The starting design was an antibody Fv, modelled against a carrier domain-containing protein from Pseudonocardiaceae, and it sat over an acidic face of that target. Structures and binding outcomes alike were computed, and nothing was measured. Residue numbers run sequentially along each chain rather than following an antibody scheme.

Target sequence: MGGSEVTVFHGQELDKAIEDILVRSAGLPADVVGTGTGETTLEELGLDSLACMELQAVLKDRYGVRIPEESLEMSIPQIAAYVNKALEETN

Starting design: VH: QVQLQESGPGLVKPSQTLSLTCTVSGGSIRSSGYTWSWIRQPPGKGLEWIGVIYITGITSYSPSLKSRVSISWDTSKNQFSLKLSSVTPADTAVYYCARLGLGSKRLREGYWGQGTMVTVSS VL: QSALTQPPSVSGTPGQSVTISCAGANNIIIIGNSVSWYQQLPGTAPKLMIYKVSNRASGIPDRFSGSKSGNTASLTISGLQAEDEADYYCASKVSDRQYVFGTGTKLTVL

The two are predicted to dock like this:
Amino acid sequence: MGGSEVTVFHGQELDKAIEDILVRSAGLPADVVGTGTGETTLEELGLDSLACMELQAVLKDRYGVRIPEESLEMSIPQIAAYVNKALEETN
Amino acid sequence: QVQLQESGPGLVKPSQTLSLTCTVSGGSIRSSGYTWSWIRQPPGKGLEWIGVIYITGITSYSPSLKSRVSISWDTSKNQFSLKLSSVTPADTAVYYCARLGLGSKRLREGYWGQGTMVTVSS
Amino acid sequence: QSALTQPPSVSGTPGQSVTISCAGANNIIIIGNSVSWYQQLPGTAPKLMIYKVSNRASGIPDRFSGSKSGNTASLTISGLQAEDEADYYCASKVSDRQYVFGTGTKLTVL
């Protein structure tokens, strides 16, 4: 069954979803949300490989997207752009 | 432009705690999204990573020093600090604070303090 | 003491290219693209030359280049100049929140 609706996020909608996943499921303290820049990586936020595994699991479950294994070296906007591009390619 | 400056005593007696402070100017240690490290270099020897503090306040230390080291910060003074307990003469080194550029593309400038010599001697 | 292995010394003449290696051991694995290179002149703090394997830091001339293959990173200095005589250190992440420096290489310009 092909989907009738394209799941493509606009603006910073996916960035915020990824931040929420990190806070709720991967141990990112809520008080550091928004303290970095658009280039601050998950590693620079102090996240580790377990946090990235949690993020990968949620993104796979919600969107069917597998993010790169080097996601600790990526910023939230970079991860969001990757996911959005992957969603566009499956439609 | 970001600048880092180490401060603390240059002479520490064996068994005491070495305590150093790094003062950061030209940028906030919390809101910049960078990681802040301590590194040392014994005279005539190579660089040794001691540990790091992240903007989240999470710390991580070299396994060889973990039992004796702590890194903390005072964000109101824009400072981060090193304490190394139970020192011996083997802890004699130049101590650097630094913003290391491991893994980040935006960290094109790499910032190190000028270093401070700490001698551990009776 | 964990460290990335570098040759103790390399040398070259002005205008030549030299390459400095930085290798992980059996139980020391360079993680991702976290390799940086530092130059240290006598009596001074290390200066960042290369970050994230191959990106030059601000103000670093393009005759300095970095690469990585497997568990070995390399710094190449082309068009060698007398002022390049210094100690060079690699650094890398080797596990979650764990970083190490290389053993260091003394570059002599003959």

The interface centred on target Glu43 and Glu44, in a short helical stretch. From CDR-L3, VL Lys93 formed a salt bridge with Glu43 and VL Tyr99 hydrogen-bonded to it, while VH Arg106 and Ser104 of CDR-H3 engaged Glu44. CDR-H2 lay against target Val32 and the run from Glu43 to Gly46. Around the edges, VH Arg30 paired with target Asp31, VL Asp96 hydrogen-bonded to target Ser49, and the backbone of VL Asn33 bonded to target Glu73.

In the first round, VL p.Lys93Arg seemed favorable to predicted binding. The lysine had rested against target Glu43 and formed a salt bridge with it. The arginine kept the packing but gave up the bridge, and the backbone of VH Gly103 picked up a hydrogen bond to target Glu44. Arginine is longer and spreads its charge over a flat guanidinium group, which may have suited this surface, though the contacts alone did not explain the gain. The variant became the baseline.

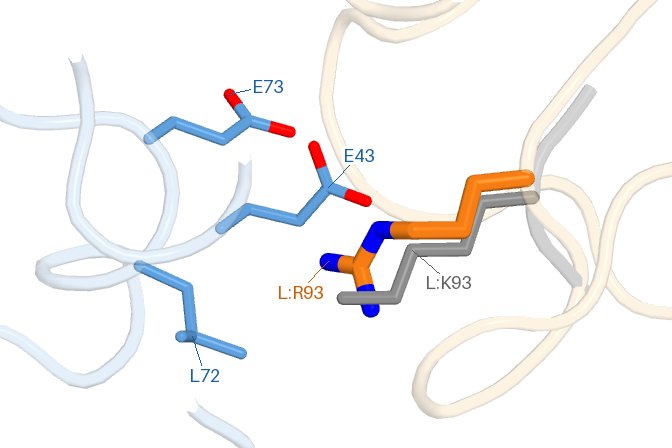
VL p.Lys93Arg beside target Glu43, Leu72 and Glu73, with the old side chain in gray, the new one in orange and target residues in blue. The close-ups each come from a single predicted structure, whose polar contacts are dashed; the description keeps to bonds found in a majority of the models.

In comparison to that baseline, the binder carrying VL p.Tyr99Phe showed a loss of predicted affinity. Phenylalanine lacks the hydroxyl that had bonded to target Glu43, and the bare ring made no lasting contact. The bond from VH Gly103 to target Glu44 disappeared too. In this setting the hydroxyl apparently mattered, so the tyrosine stayed.

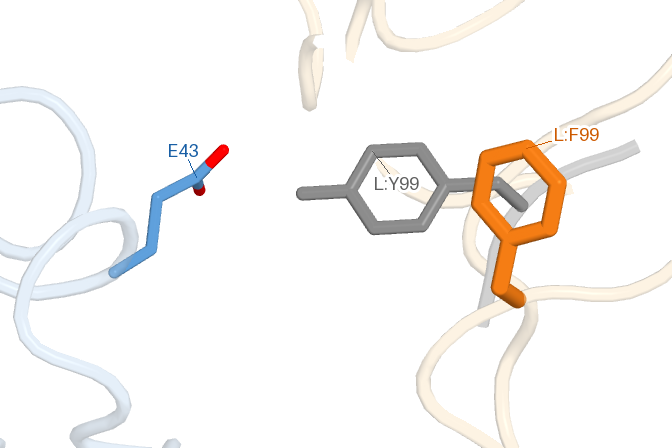
VL p.Tyr99Phe and target Glu43.

In the VH p.Lys105Gly + VL p.Asn33Arg + VL p.Tyr99Phe variant, the modelled interaction was strengthened. VH position 105 had no regular contact before or after, and VL Phe99 only grazed target Glu43. In CDR-L1, VL Arg33 traded the asparagine's backbone bond to target Glu73 for a salt bridge with target Glu70, in a loop. VL Arg93 also reached Glu70 and settled against target Leu72, while VH Tyr54 and Thr56 let go of target Leu45.

Better pairing with this second acidic patch was a plausible cause, but no single replacement could be credited. The set even included one that had been predicted to hurt by itself. All three were carried forward.

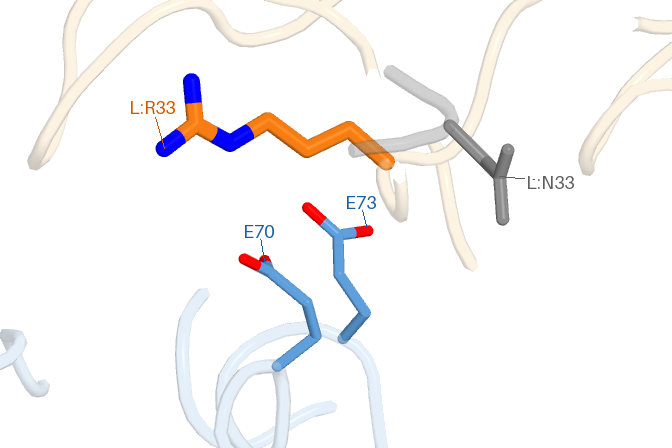
VL p.Asn33Arg with target Glu70 and Glu73.

Taken together, VH p.Tyr34Phe + VL p.Arg93Lys + VL p.Phe99Tyr appeared to disfavor binding strongly in the prediction. VH position 34, in CDR-H1, stayed off the target with either ring. VL Tyr99 and Lys93 recovered their original bonds to target Glu43, but position 93 lost its hold on target Glu70, Leu72 and Glu73. The VL Arg33 bridge to Glu70 and a VH Tyr54 hydrogen bond to Glu43 also went. The baseline was kept.

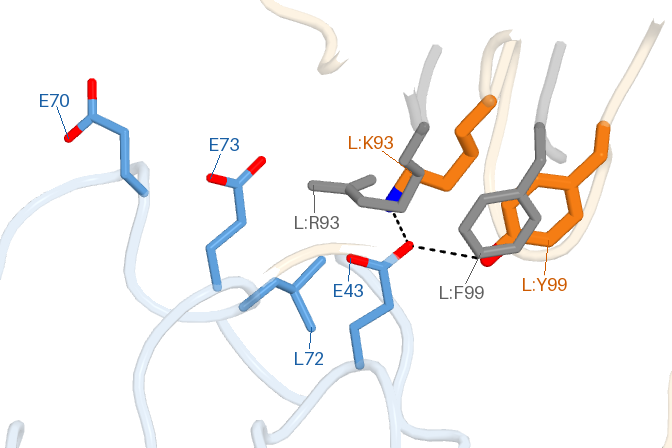
VL p.Arg93Lys + VL p.Phe99Tyr among target Glu43, Glu70, Leu72 and Glu73.

By the model's reckoning, the variant with only VL p.Arg93Lys was a far weaker binder than the baseline. Again the lysine paired with target Glu43 and abandoned Glu70, Leu72 and Glu73, and again VL Arg33 and VH Tyr54 lost the same bonds. This replacement was therefore enough to produce a large predicted loss without the other two. Positive charge alone seemed insufficient, since arginine spanned two parts of the target while lysine served just one. Arg93 remained.

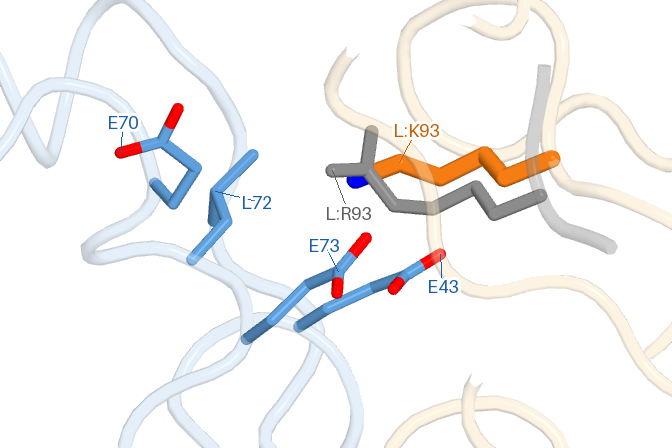
VL p.Arg93Lys with target Glu43, Glu70, Leu72 and Glu73.

The predicted binding outcome for VH p.Ser104Arg, with the baseline as the point of comparison, was a loss. This CDR-H3 serine had only brushed target Glu39 and Thr40, and the arginine merely brushed target Thr37. The added charge found no acidic partner, but such faint contacts left the loss largely unexplained. The serine was retained.

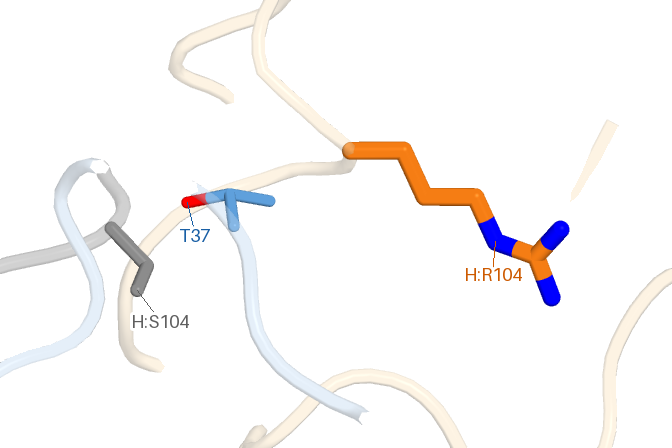
VH p.Ser104Arg near target Thr37, with the old binder laid onto the new pose.

VL p.Ser34Asp, placed in the baseline, seemed unfavorable to modelled binding. The CDR-L1 serine had lightly touched target Glu73, and aspartate put a negative charge next to that carboxylate. Both VL Arg33 and Arg93 lost their bridges to target Glu70, and VH Ile55 came off target Val32. Repulsion probably unsettled the surrounding charge pairs, and the replacement was dropped.

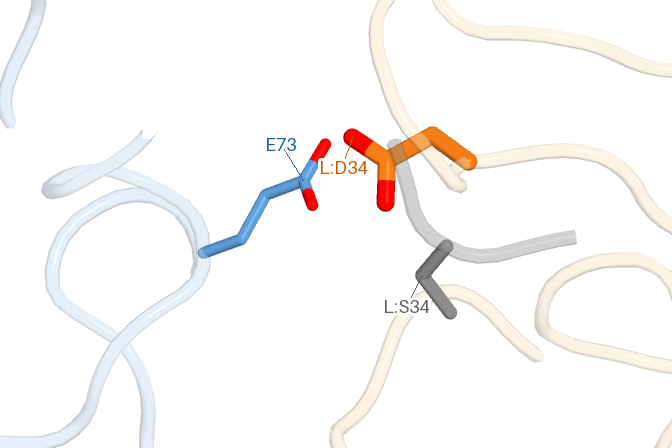
VL p.Ser34Asp next to target Glu73.

Compared with the baseline, the binder carrying VH p.Leu100Gly showed a gain in computed affinity. Neither residue at this CDR-H3 position made steady contact with the target, so the effect was presumably indirect. VH Arg106 gained a hydrogen bond to target Thr37, and VH Ile55 moved from target Val32 to Thr35 and Leu45, while VL Arg97 stopped packing against target Asp48. Removing bulk and freeing the backbone may have let the loops settle differently. This variant became the new baseline.

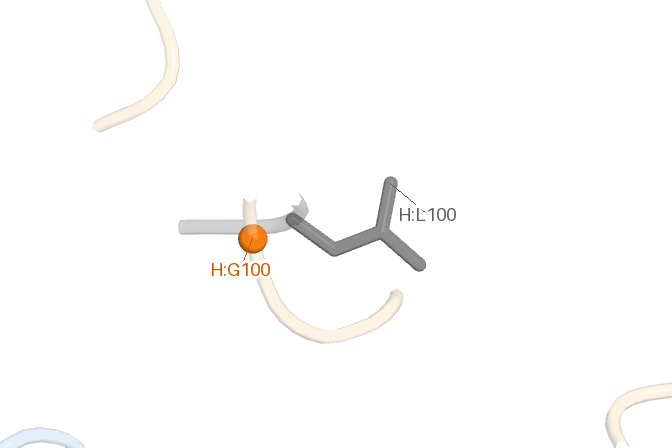
VH p.Leu100Gly, with no target residue close enough to be drawn.

In the VH p.Tyr54Arg variant, the predicted interaction was weakened. The CDR-H2 tyrosine had hydrogen-bonded to target Glu43 and lain across Glu43, Glu44 and Gly46. Arginine made a salt bridge and a backbone bond with Glu43 but no longer covered Gly46. Some contacts appeared elsewhere, including VH Thr56 on target Leu45, while VH Ile55 left target Thr35 and VH Arg106 lost its bond to target Thr40. A broad ring seemed to fit this spot better than a flexible cation, and Tyr54 stayed.

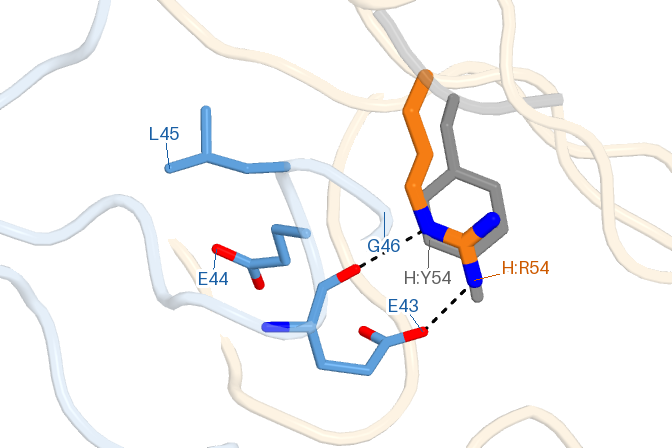
VH p.Tyr54Arg against target Glu43, Glu44, Leu45 and Gly46.

Taken on its own, VL p.Ile30Lys appeared binding-neutral in the model. This CDR-L1 position did not engage the target with either side chain, so the new charge had nothing to pair with. Hydrogen bonds from VH Ser104 to target Glu44 and from VH Arg106 to target Thr37 dropped out at no evident cost. The baseline did not change.

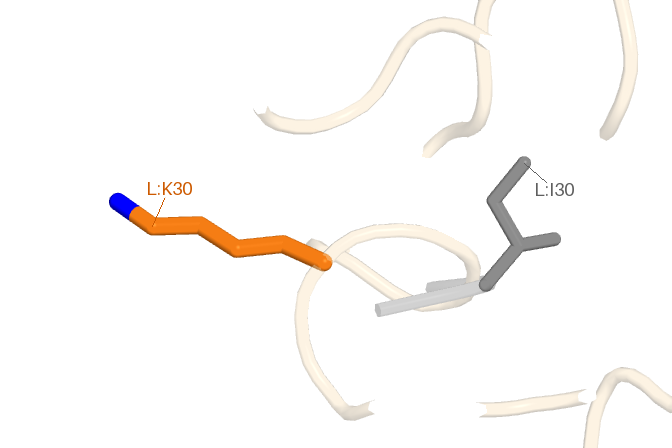
VL p.Ile30Lys, with the old binder laid onto the new pose and no target residue near enough to show.

By the model's reckoning, VL p.Arg93Lys, now tried alongside VH Gly100, gave a weaker binder than the baseline. Lysine once more bridged to target Glu43 and gave up Leu72 and Glu73. VH Arg106 gained a salt bridge with target Glu39, but it lost its bond to Thr37, and VH Tyr54 and Ser104 lost theirs to target Glu43 and Glu44. Tyr54 had lost that bond in every return to lysine, hinting that the two competed for Glu43. The arginine was kept.

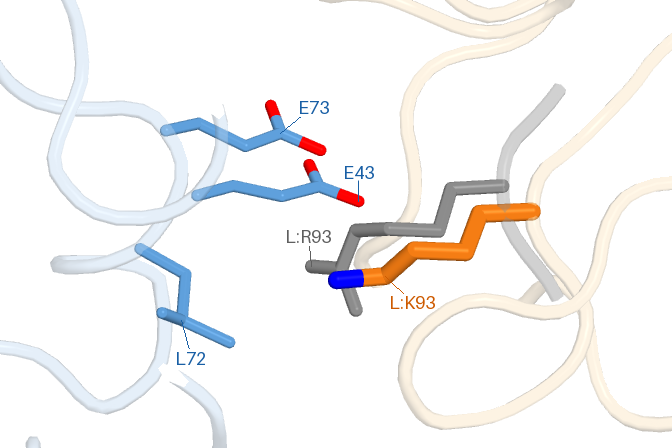
VL p.Arg93Lys shown with target Glu43, Leu72 and Glu73.

For VH p.Tyr54Thr + VH p.Gly103Arg + VH p.Ser104Arg, the computed binding outcome against the baseline was a large loss. The variant could not be placed on the target with confidence, so its contacts were unknown. It removed the ring that had covered target Glu43, Glu44 and Gly46, along with the serine that had bonded to Glu44. It also put a bulky residue where glycine had skimmed target Glu73. Any of these might have contributed, and none was carried forward.

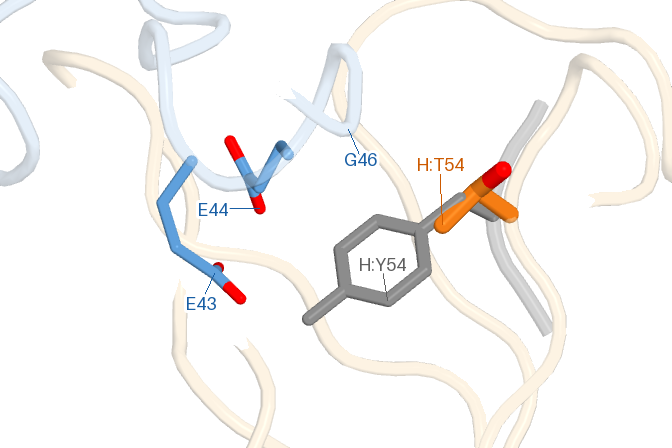
VH p.Tyr54Thr with target Glu43, Glu44 and Gly46, the variant laid onto the earlier design's pose.

It seemed that VH p.Leu107Glu was inconsequential for predicted binding. Neither side chain at this CDR-H3 position held a contact with the target, which may be why a negative charge was tolerated. VH Arg30 lost its bridge to target Asp31 and VH Arg106 its bond to target Thr37, suggesting that neither was essential. The baseline stood.

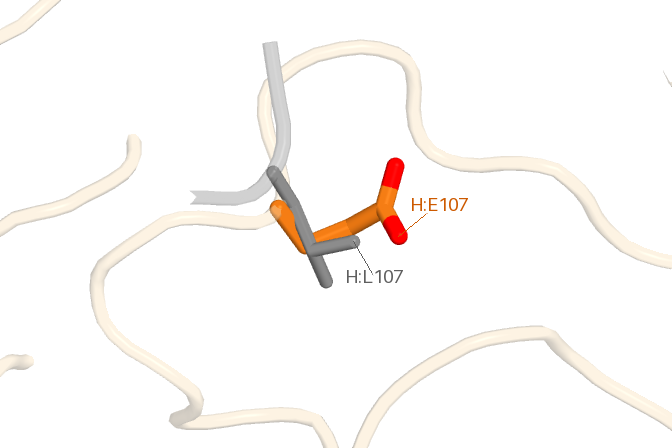
VH p.Leu107Glu, with no target residue within drawing range.

Relative to the baseline, the binder carrying VL p.Arg93Phe showed a large loss of predicted affinity. Arginine had packed against target Glu43 and Leu72 and paired with Glu73, whereas the variant yielded no reliable pose. A rigid, uncharged ring was probably a poor match for a site flanked by carboxylates. It was not adopted.

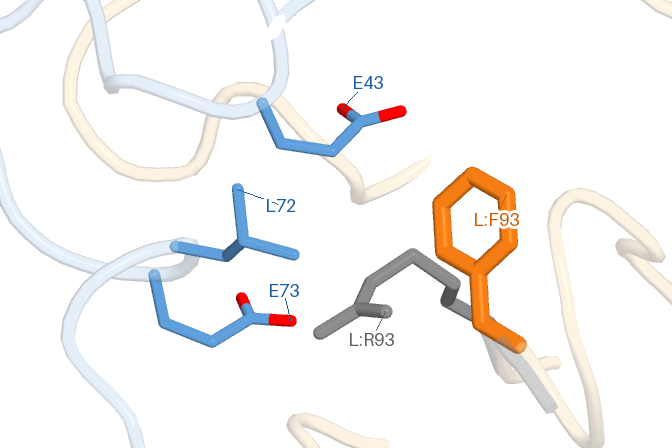
VL p.Arg93Phe with target Glu43, Leu72 and Glu73, the variant laid onto the earlier design's pose.

In the VL p.Arg33His variant, the modelled interaction was preserved. In this baseline the arginine only grazed target Glu70 and Glu73, so there was little to give up. Histidine bonded to Glu73 through its backbone, as the original asparagine had, while VH Ser104 and Arg106 lost hydrogen bonds to target Glu44, Thr37 and Thr40. A full positive charge seemed dispensable here, but with no gain Arg33 stayed.

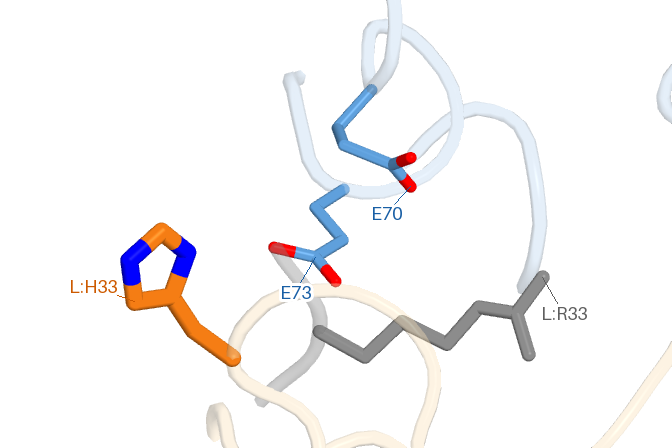
VL p.Arg33His beside target Glu70 and Glu73.

Taken on its own, VL p.Arg93Tyr appeared to disfavor predicted binding heavily. Tyrosine still rested on target Glu43 but lost both the packing on Leu72 and the salt bridge with Glu73. VL Ser34 also lost a hydrogen bond to Glu73, and VH Arg106 one to target Thr40. A polar ring apparently could not supply arginine's combination of reach and charge, and the baseline was kept.

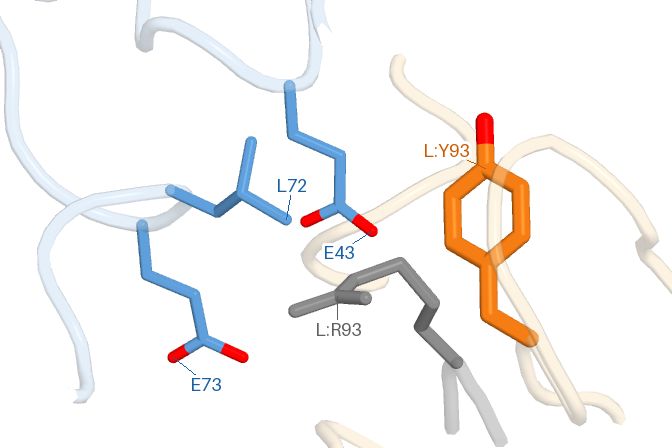
VL p.Arg93Tyr with target Glu43, Leu72 and Glu73.

The best design overall was the one reached in the eighth round, carrying VH p.Leu100Gly + VH p.Lys105Gly + VL p.Asn33Arg + VL p.Lys93Arg + VL p.Tyr99Phe. It was predicted to bind far better than the starting design, with a confidently modelled interface.

Final design: VH: QVQLQESGPGLVKPSQTLSLTCTVSGGSIRSSGYTWSWIRQPPGKGLEWIGVIYITGITSYSPSLKSRVSISWDTSKNQFSLKLSSVTPADTAVYYCARGGLGSGRLREGYWGQGTMVTVSS VL: QSALTQPPSVSGTPGQSVTISCAGANNIIIIGRSVSWYQQLPGTAPKLMIYKVSNRASGIPDRFSGSKSGNTASLTISGLQAEDEADYYCASRVSDRQFVFGTGTKLTVL

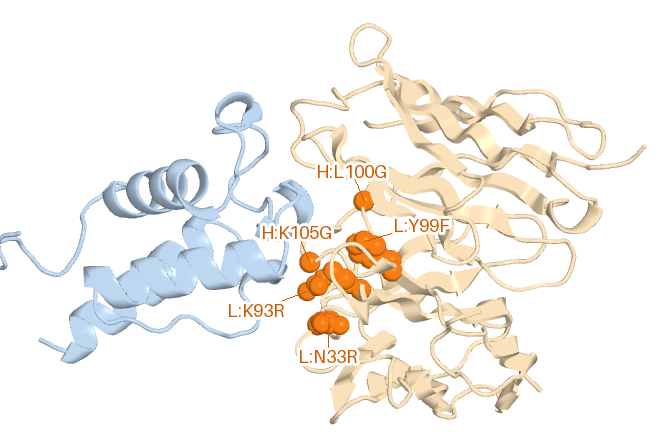
The whole final complex, with the target in pale blue, the binder in pale orange and the side chains that differ from the start as orange spheres.

Against this target, the predictions favored a binder that spanned both the Glu43 and Glu44 patch and the patch around Leu72 and Glu73. The clearest preference was for arginine at VL 93, which touched both and outperformed lysine, phenylalanine and tyrosine. At VH 54 they favored tyrosine, with its ring on the target and its hydroxyl on Glu43. VH Arg106 paired with target Glu44, supported by the small, polar VH Ser104, and the neutral VL Ser34 bonded to target Glu73. Glycine at VH 100 helped, apparently indirectly. VH Ile55 and Thr56 supplied packing and VL Asp96 bonded to target Ser49, though these were never varied.

The predictions argued against an acid at VL 34, facing target Glu73, and against adding positive charge simply because the target was acidic. Arginine lowered predicted binding at VH 54 and VH 104, and lysine did nothing for it at VL 30. Charge was favored where the side chain could reach a partner and also fit the surface around it.